# Working Through a Binder Interface on an MmcQ/YjbR Family Protein

A phenylalanine in a surface loop is the most distinctive feature of this site. It belongs to the target, an MmcQ/YjbR family DNA-binding protein from Actinomycetes, and an 89-residue minibinder is built to cover it. All structures and outcomes here are computed estimates, not measurements, and only experiments could confirm them.

Target sequence: MSLTGPRLQRLACTAAQGLPGVTEGYPFTEHLLVFKVAGRVFLVVTQDPGEPIITVKVDPAHGAALIGEHDTIERGRYFDKRHWVSVGSGESVTASLAERLVHNSYELVTEQLPASQRTLLRQSIEDLKQTGIRSAGAADSQRKEDSDDERS

Starting binder sequence: SFRAGNLEVTIKPIEIDDEKKILVEFKNKDGNVVFIFFLEDGTPLVLGRSSRAMRLFSTEELETIVEVLKKEGLPPPKEVLEILRRRRQ

A model of the two together, with the target as the first chain:
Amino acid sequence: MSLTGPRLQRLACTAAQGLPGVTEGYPFTEHLLVFKVAGRVFLVVTQDPGEPIITVKVDPAHGAALIGEHDTIERGRYFDKRHWVSVGSGESVTASLAERLVHNSYELVTEQLPASQRTLLRQSIEDLKQTGIRSAGAADSQRKEDSDDERS
Amino acid sequence: SFRAGNLEVTIKPIEIDDEKKILVEFKNKDGNVVFIFFLEDGTPLVLGRSSRAMRLFSTEELETIVEVLKKEGLPPPKEVLEILRRRRQ
């Protein structure tokens, strides 16, 4: 049901790593793992065991709604308060929500890129969809009985 | 980086998405770290630490943080000042 902080962070990292054109590293401090696309930040993973949060870009109205709906989501760290939220683990923060927030942040950032870069990234996303990579995200509401049969 | 008392201090300009910021990082003798991002004009973003991390710094260490920031023309974060105020009571 709810994620632990470390699991939230691992899911966010995995989601980001599966997206085209993503680089990751520690460009500012060894205490913040930063994910970028075309040189722009879209995900920050805070390397502090006492505070295992992620920080993502949002539309301001969506950010306000998230903060109102989730006790563990607050105005973003490190950036302007209107376009970023910081997300900690909580009962209402599901794996599905965390993955969608990472993908939404990536989309917001890539929409600001020059048209040629956007075209290349969109083609790469279309190619991934055609190979069935996107099907894993839709399976959260499915029953998991079939996957248990595969362990043998 | 430089030393101030028993703290290792790093102050460096950074650029995030075409916005210039200042990163200030303090490491104490036990290896605990507090860092602060400031806007180029010195406005603190106050988003690089938790109150838990600050509690791992002694009163003397927190006072050194405040003194270093003032000497650099940067405002001390309200959270550090509040911890110091409570400890002096």

The phenylalanine is the target's F28. In the starting model, the binder's I14 and I16 on strand 2 pack against it, and K12 hydrogen-bonds to its backbone. I16 also reaches the target's F79. In the next loop, the binder's D17 packs on the target's R40 and hydrogen-bonds to the backbone of V41, while D18 forms a salt bridge with R40. E25 on strand 3 hydrogen-bonds to the target's T29. On strand 4, V33 packs on H31, F35 on T29, H31 and L32, and F37 on L32 and Y78. In a later loop, L45 packs on Y78, and L47 on R77 and Y78.

Each round makes two mutations together in the best design so far, so a single round cannot say which one matters.

## The F28 patch and the R40 edge

Round 1. What happens if strand 2 and the loop after it change together, with I16L and D17V?

Result: The modelled interaction gets much weaker, and the starting design remains the best so far. I16 had packed on F28 and F79, and D17 had held R40 and the backbone of V41; the model finds no reliable placement for the variant. One likely factor is that valine's side chain can neither hydrogen-bond nor carry a charge beside R40.

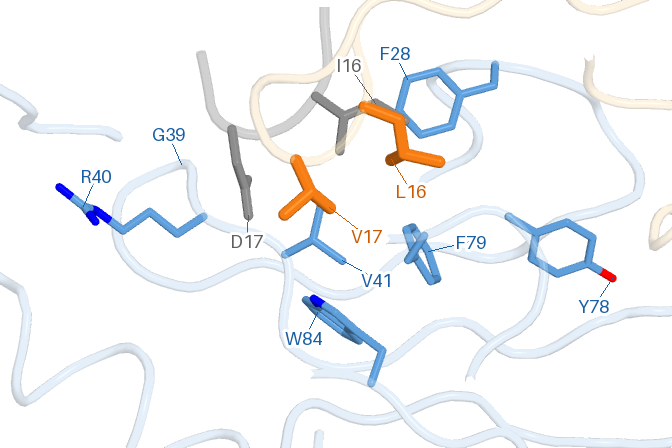
Close-up of I16L and D17V, with the old side chains gray, the new ones orange, and target residues including F28, R40, V41 and F79 blue. Throughout, dashed lines are the polar contacts of just the one model drawn; the text goes by what most predictions agree on, which may be fewer bonds.

## Strand 4 and the Y78 loop

Round 2. Can F35Y on strand 4 be combined with L47A in the loop?

Result: The pair is predicted to be damaging, so the starting design is kept. F35 had covered T29, H31 and L32, and L47 had covered R77 and Y78, but the variant's pose is too uncertain to show what replaces them. Alanine offers less greasy surface than leucine, and tyrosine adds a polar group, so either change could contribute.

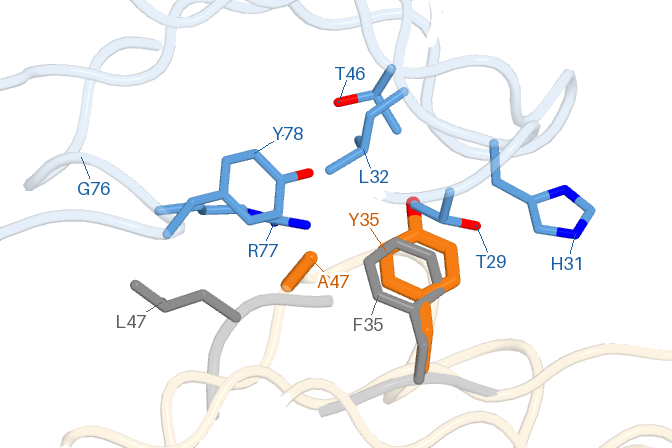
Close-up of F35Y and L47A, the variant laid onto the earlier design's pose, with target residues including H31, L32, R77 and Y78.

Round 3. Two positively charged residues become greasy: K21F on strand 3 and R49L in the loop. Does the binder gain?

Result: It underperforms in silico, and the best design so far does not change. Both original contacts were marginal, K21 with Y78 and R49 with E51 and R77, and the variant gives no dependable pose. Losing arginine's positive charge near the acidic E51 may be part of the cost.

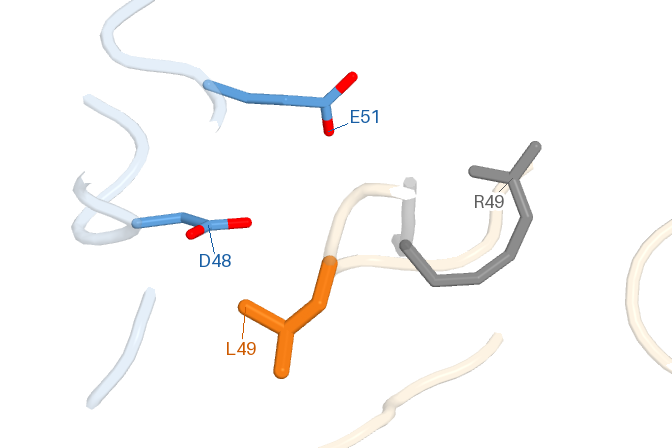
Close-up of R49L, with the target's D48 and E51.

Round 4. How does the interface respond to E15V on strand 2 plus F35S on strand 4?

Result: This variant is predicted to bind more weakly and is not carried forward. E15 had only grazed F28, whereas F35 had packed on T29, H31 and L32. No trustworthy arrangement emerges for the new side chains. Serine is small and polar, so it probably cannot replace the surface a phenylalanine buries.

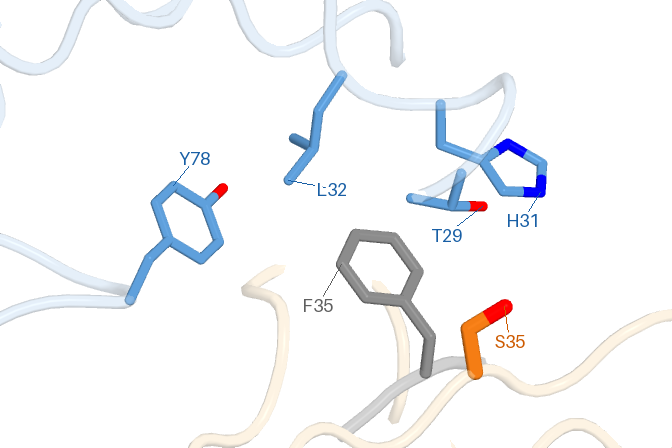
Close-up of F35S, with the target's T29, H31, L32 and Y78.

Round 5. What if D17W puts a large aromatic ring near R40 while V33Q makes strand 4 more polar?

Result: The combination is predicted to be severely damaging; the starting design still leads. D17's contacts with R40 and V41 and V33's packing on H31 have no confident counterparts in the variant. Tryptophan is far bulkier than aspartate and lacks its charge, which plausibly suits this spot poorly.

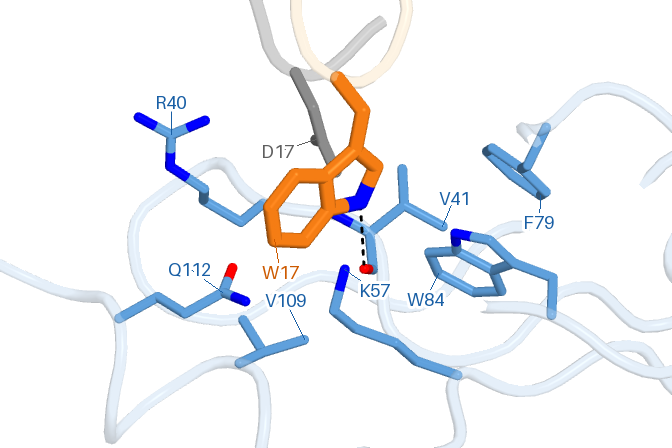
Close-up of D17W, with target residues including R40, V41, F79 and W84.

## The F28 backbone, T29 and Y78

Round 6. Does K12R, which keeps the positive charge, work alongside L45Y?

Result: The modelled interaction gets weaker, and the mutations are dropped. K12 had hydrogen-bonded to the backbone of F28 and L45 had packed on Y78; the prediction does not settle on a new pose. Tyrosine is larger and more polar than leucine, a possible source of trouble at position 45.

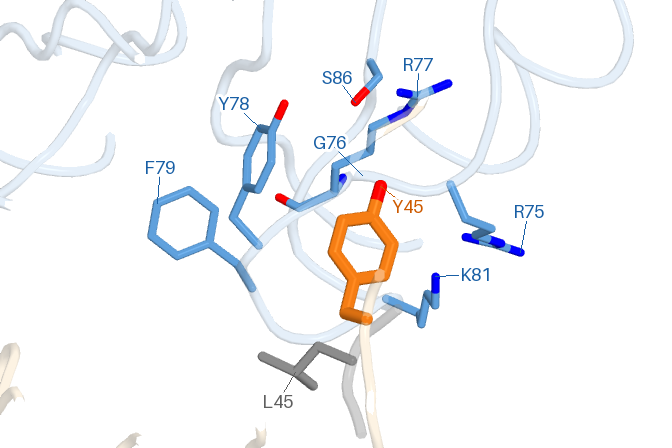
Close-up of L45Y, the variant laid onto the earlier design's pose, with target residues including R77, Y78, F79 and K81.

Round 7. L45Y returns, now with E25R on strand 3. Is this pairing any easier to accept?

Result: No, it is predicted to bind more weakly than the best design so far, which stays in place. E25 had hydrogen-bonded to T29 and L45 had packed on Y78, with neither contact reliably re-formed. Arginine reverses the charge at position 25, so both mutations remain under suspicion.

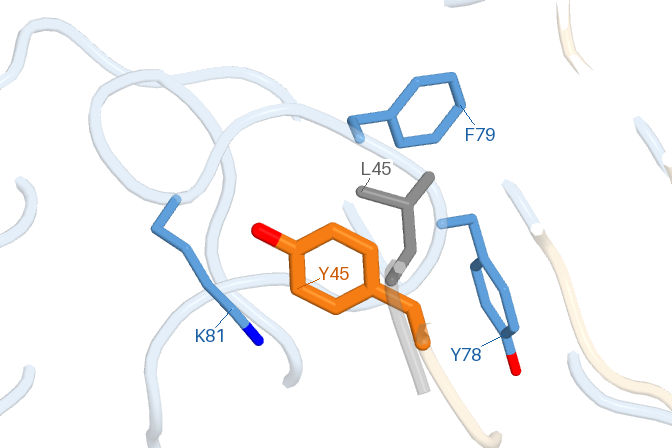
Close-up of L45Y, the variant laid onto the earlier design's pose, with the target's Y78, F79 and K81.

Round 8. Can the two strands be trimmed with E25A and F37L?

Result: Here the predicted loss is large, and the starting design is retained. E25's hydrogen bond to T29 and F37's packing on L32 and Y78 are not recovered in any confident pose. Alanine's side chain cannot hydrogen-bond, and leucine lacks an aromatic ring, so each swap removes something the original supplied.

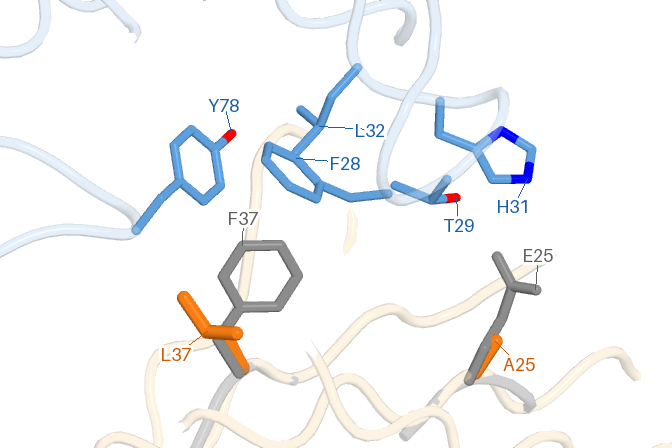
Close-up of F37L and E25A, the variant laid onto the earlier design's pose, with the target's F28, T29, H31, L32 and Y78.

## The R40 edge and the binder's loops

Round 9. Would a tyrosine next to R40, D17Y, do well with K21I on strand 3?

Result: It falls far behind in silico, leaving the best design so far unchanged. D17 had contacted R40 and V41, while K21 had little more than brushed Y78, and the variant has no well-defined placement. Although tyrosine can hydrogen-bond, its bulk may be hard to fit where aspartate sat.

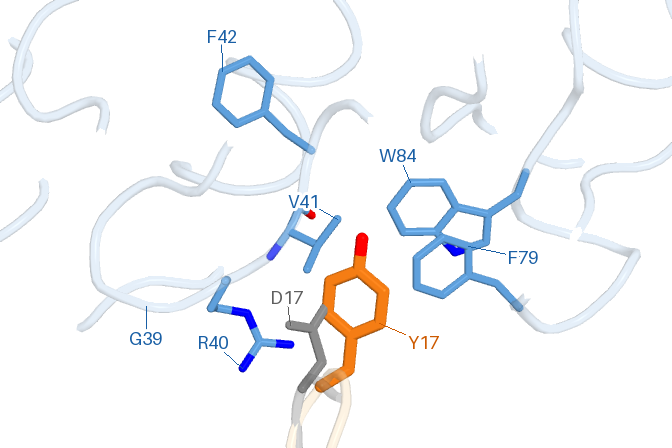
Close-up of D17Y, the variant laid onto the earlier design's pose, with target residues including R40, V41, F79 and W84.

Round 10. Neither V46 in the loop nor K70 on helix 2 has a steady target contact. What do V46G and K70R do?

Result: The variant outperforms its parent in silico and becomes the best design so far. G46 now lightly touches Y78, R70 still makes no steady contact, and the binder's R52 gains a hydrogen bond to the backbone of G50. Glycine's lack of a side chain may ease the loop's fit, but the pair is not separated.

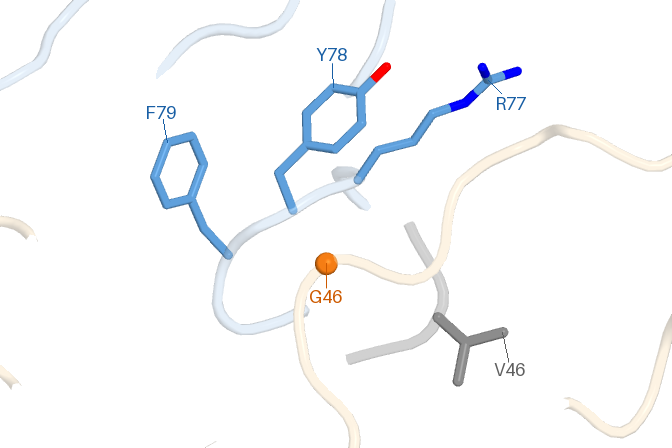
Close-up of V46G, the old binder laid onto the new pose, with the target's R77, Y78 and F79.

Round 11. Position 17 changes again, this time by D17N, along with P75E in a loop away from the target. Is the lost charge a problem?

Result: Apparently not: the new design is predicted to bind more tightly and is carried forward. N17 keeps the packing on R40 and the hydrogen bond to the backbone of V41, and adds packing on V41. R52's bond to G50 disappears, and E75 has no steady contact. Asparagine is close to aspartate in size and still polar, which probably helps it fit.

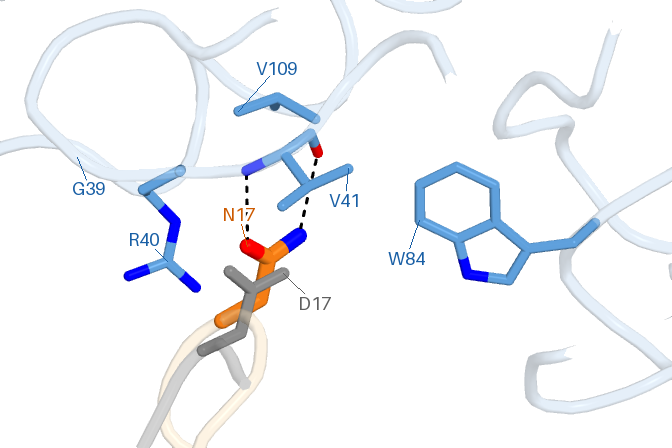
Close-up of D17N, with target residues including G39, R40, V41 and W84.

## H31 and its neighbors

Round 12. K12R is tried once more, now with V33T on strand 4. What changes?

Result: Very little; the pair is predicted to be tolerated, and the best design so far stays as it was. R12 hydrogen-bonds to the backbones of P27 and F28 and packs on F28, T33 still packs on H31, and L45's backbone gains a hydrogen bond to K81. Arginine retains lysine's positive charge, consistent with the mild effect. The added contacts bring no predicted gain.

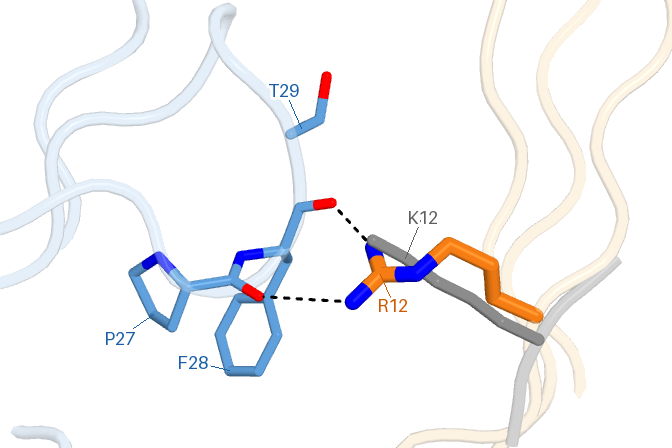
Close-up of K12R, with the target's P27, F28 and T29.

Round 13. Can V33T be paired with L47A instead?

Result: The modelled interaction holds steady, with no improvement to carry forward. T33 packs on H31 as valine did and adds a hydrogen bond to it. L47 had only a slight contact with R77 in this parent, and A47 has an equally slight one with K81. Threonine is similar in size to valine, which may explain its easy fit.

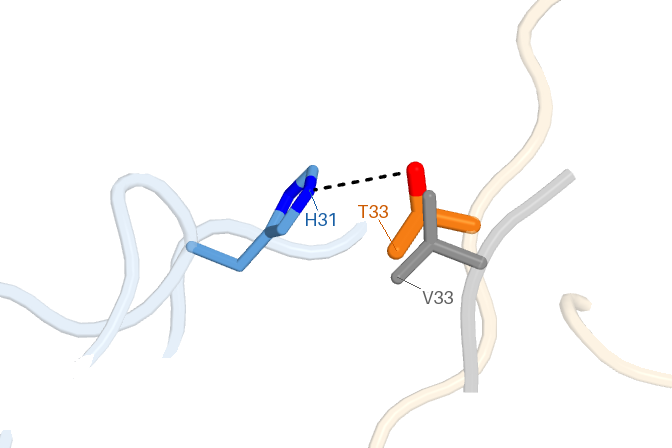
Close-up of V33T, with the target's H31.

Round 14. What follows from K12W on strand 2 and E25S on strand 3?

Result: These mutations are predicted to be highly damaging, and the best design so far survives intact. The hydrogen bonds from K12 to the backbone of F28 and from E25 to T29 have no confident replacements. Tryptophan brings bulk without lysine's charge, a plausible but unisolated cause.

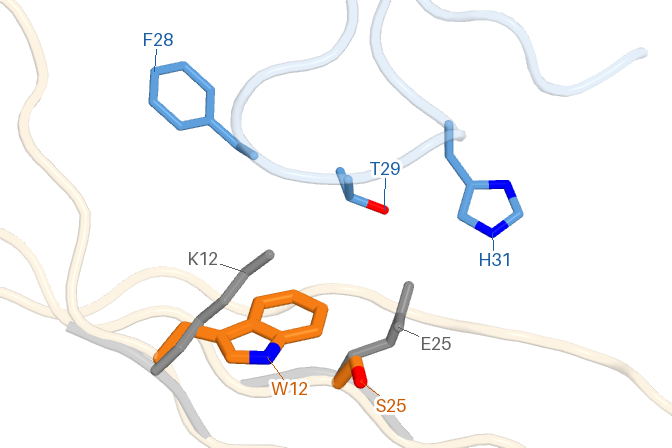
Close-up of K12W and E25S, the variant laid onto the earlier design's pose, with the target's F28, T29 and H31.

Round 15. Strand 4 takes on V33Y and F35K. Can new polar contacts pay for a lost phenylalanine?

Result: Not according to the prediction, which is worse than the best design so far. Y33 packs on and hydrogen-bonds to both H31 and D48. K35 packs on T29, hydrogen-bonds to the backbone of E30 and forms a salt bridge with D48. Gone are F35's packing on H31, L32 and Y78 and L23's packing on F28. The lost greasy contact seems to outweigh the polar gains.

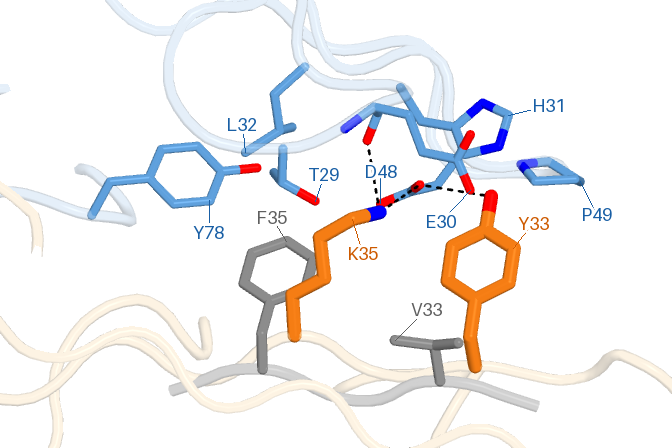
Close-up of F35K and V33Y, with target residues including T29, E30, H31, L32 and D48.

## The helices behind the interface

Round 16. I65V on helix 2 and I83E on helix 3 both lie away from the target. Can they matter?

Result: The variant is predicted to be advantageous and becomes the best design so far. Neither position makes a steady target contact before or after. Elsewhere, S50 gains hydrogen bonds to D48 through both backbone and side chain, while F35 loses its packing on Y78. The contacts do not show how the helix mutations lead to this.

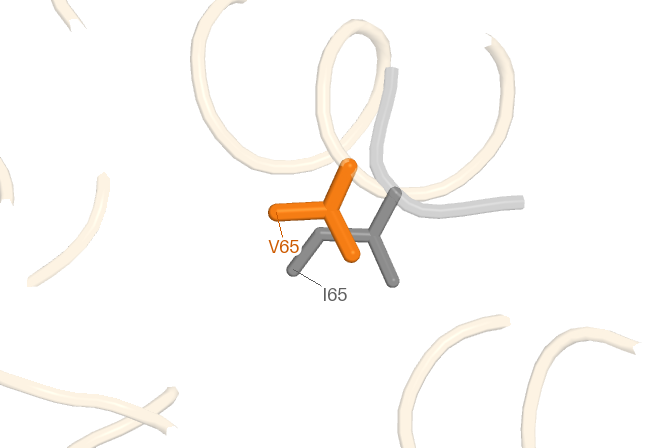
Close-up of I65V, where no target residue is close enough to be drawn.

This last variant is the overall best, predicted to bind far more tightly than the starting design. It carries V46G, K70R, D17N, P75E, I65V and I83E.

Final binder sequence: SFRAGNLEVTIKPIEINDEKKILVEFKNKDGNVVFIFFLEDGTPLGLGRSSRAMRLFSTEELETVVEVLRKEGLEPPKEVLEELRRRRQ

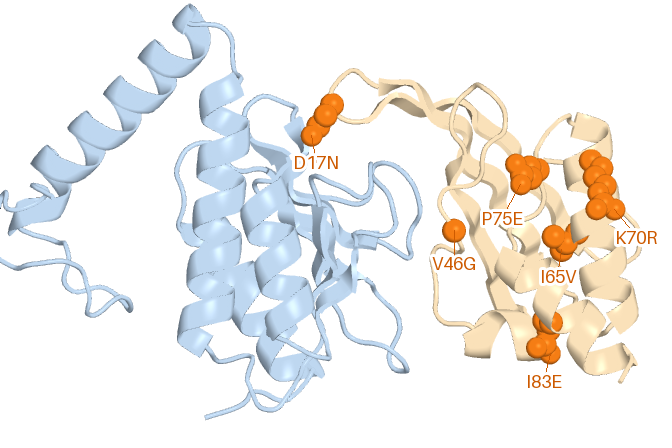
The whole final complex, target pale blue and binder pale orange, with the side chains that differ from the start shown as orange spheres.

## What this target wants from a binder

The predictions favor a greasy center with polar contacts around it. In the final model, the binder's I14, I16 and L23 pack on F28, and F35 and F37 cover T29, H31, L32 and Y78. Keeping phenylalanine at 35 is the safest reading: tyrosine, serine and lysine all came out worse, though always with a partner mutation. L47A was tolerated later, in a different parent, which shifts some suspicion in round 2 toward F35Y. F37 and I16 were each tested only once, in a pair, so their exact needs are less certain.

Beside R40 and V41, position 17 favors a compact polar side chain. Asparagine came through in a winning pair, while valine, tryptophan and tyrosine appeared only in heavily losing ones. D18 supplies the negative charge for R40.

At position 12, a positive charge suits the F28 backbone; arginine was tolerated once, and tryptophan was in a failed pair. E25 is best left to bond with T29, since all three replacements sat in losing pairs, though none was tested alone. Position 33 accepts valine or threonine against H31, while glutamine and tyrosine carry more risk. Leucine is the prudent choice at 45, as tyrosine lost in both pairings.

Finally, the loop from 48 to 50 contributes backbone hydrogen bonds to Y78, D48 and E51, so its shape deserves protection. Mutations far from the target can also help in the model, even when contacts cannot say why.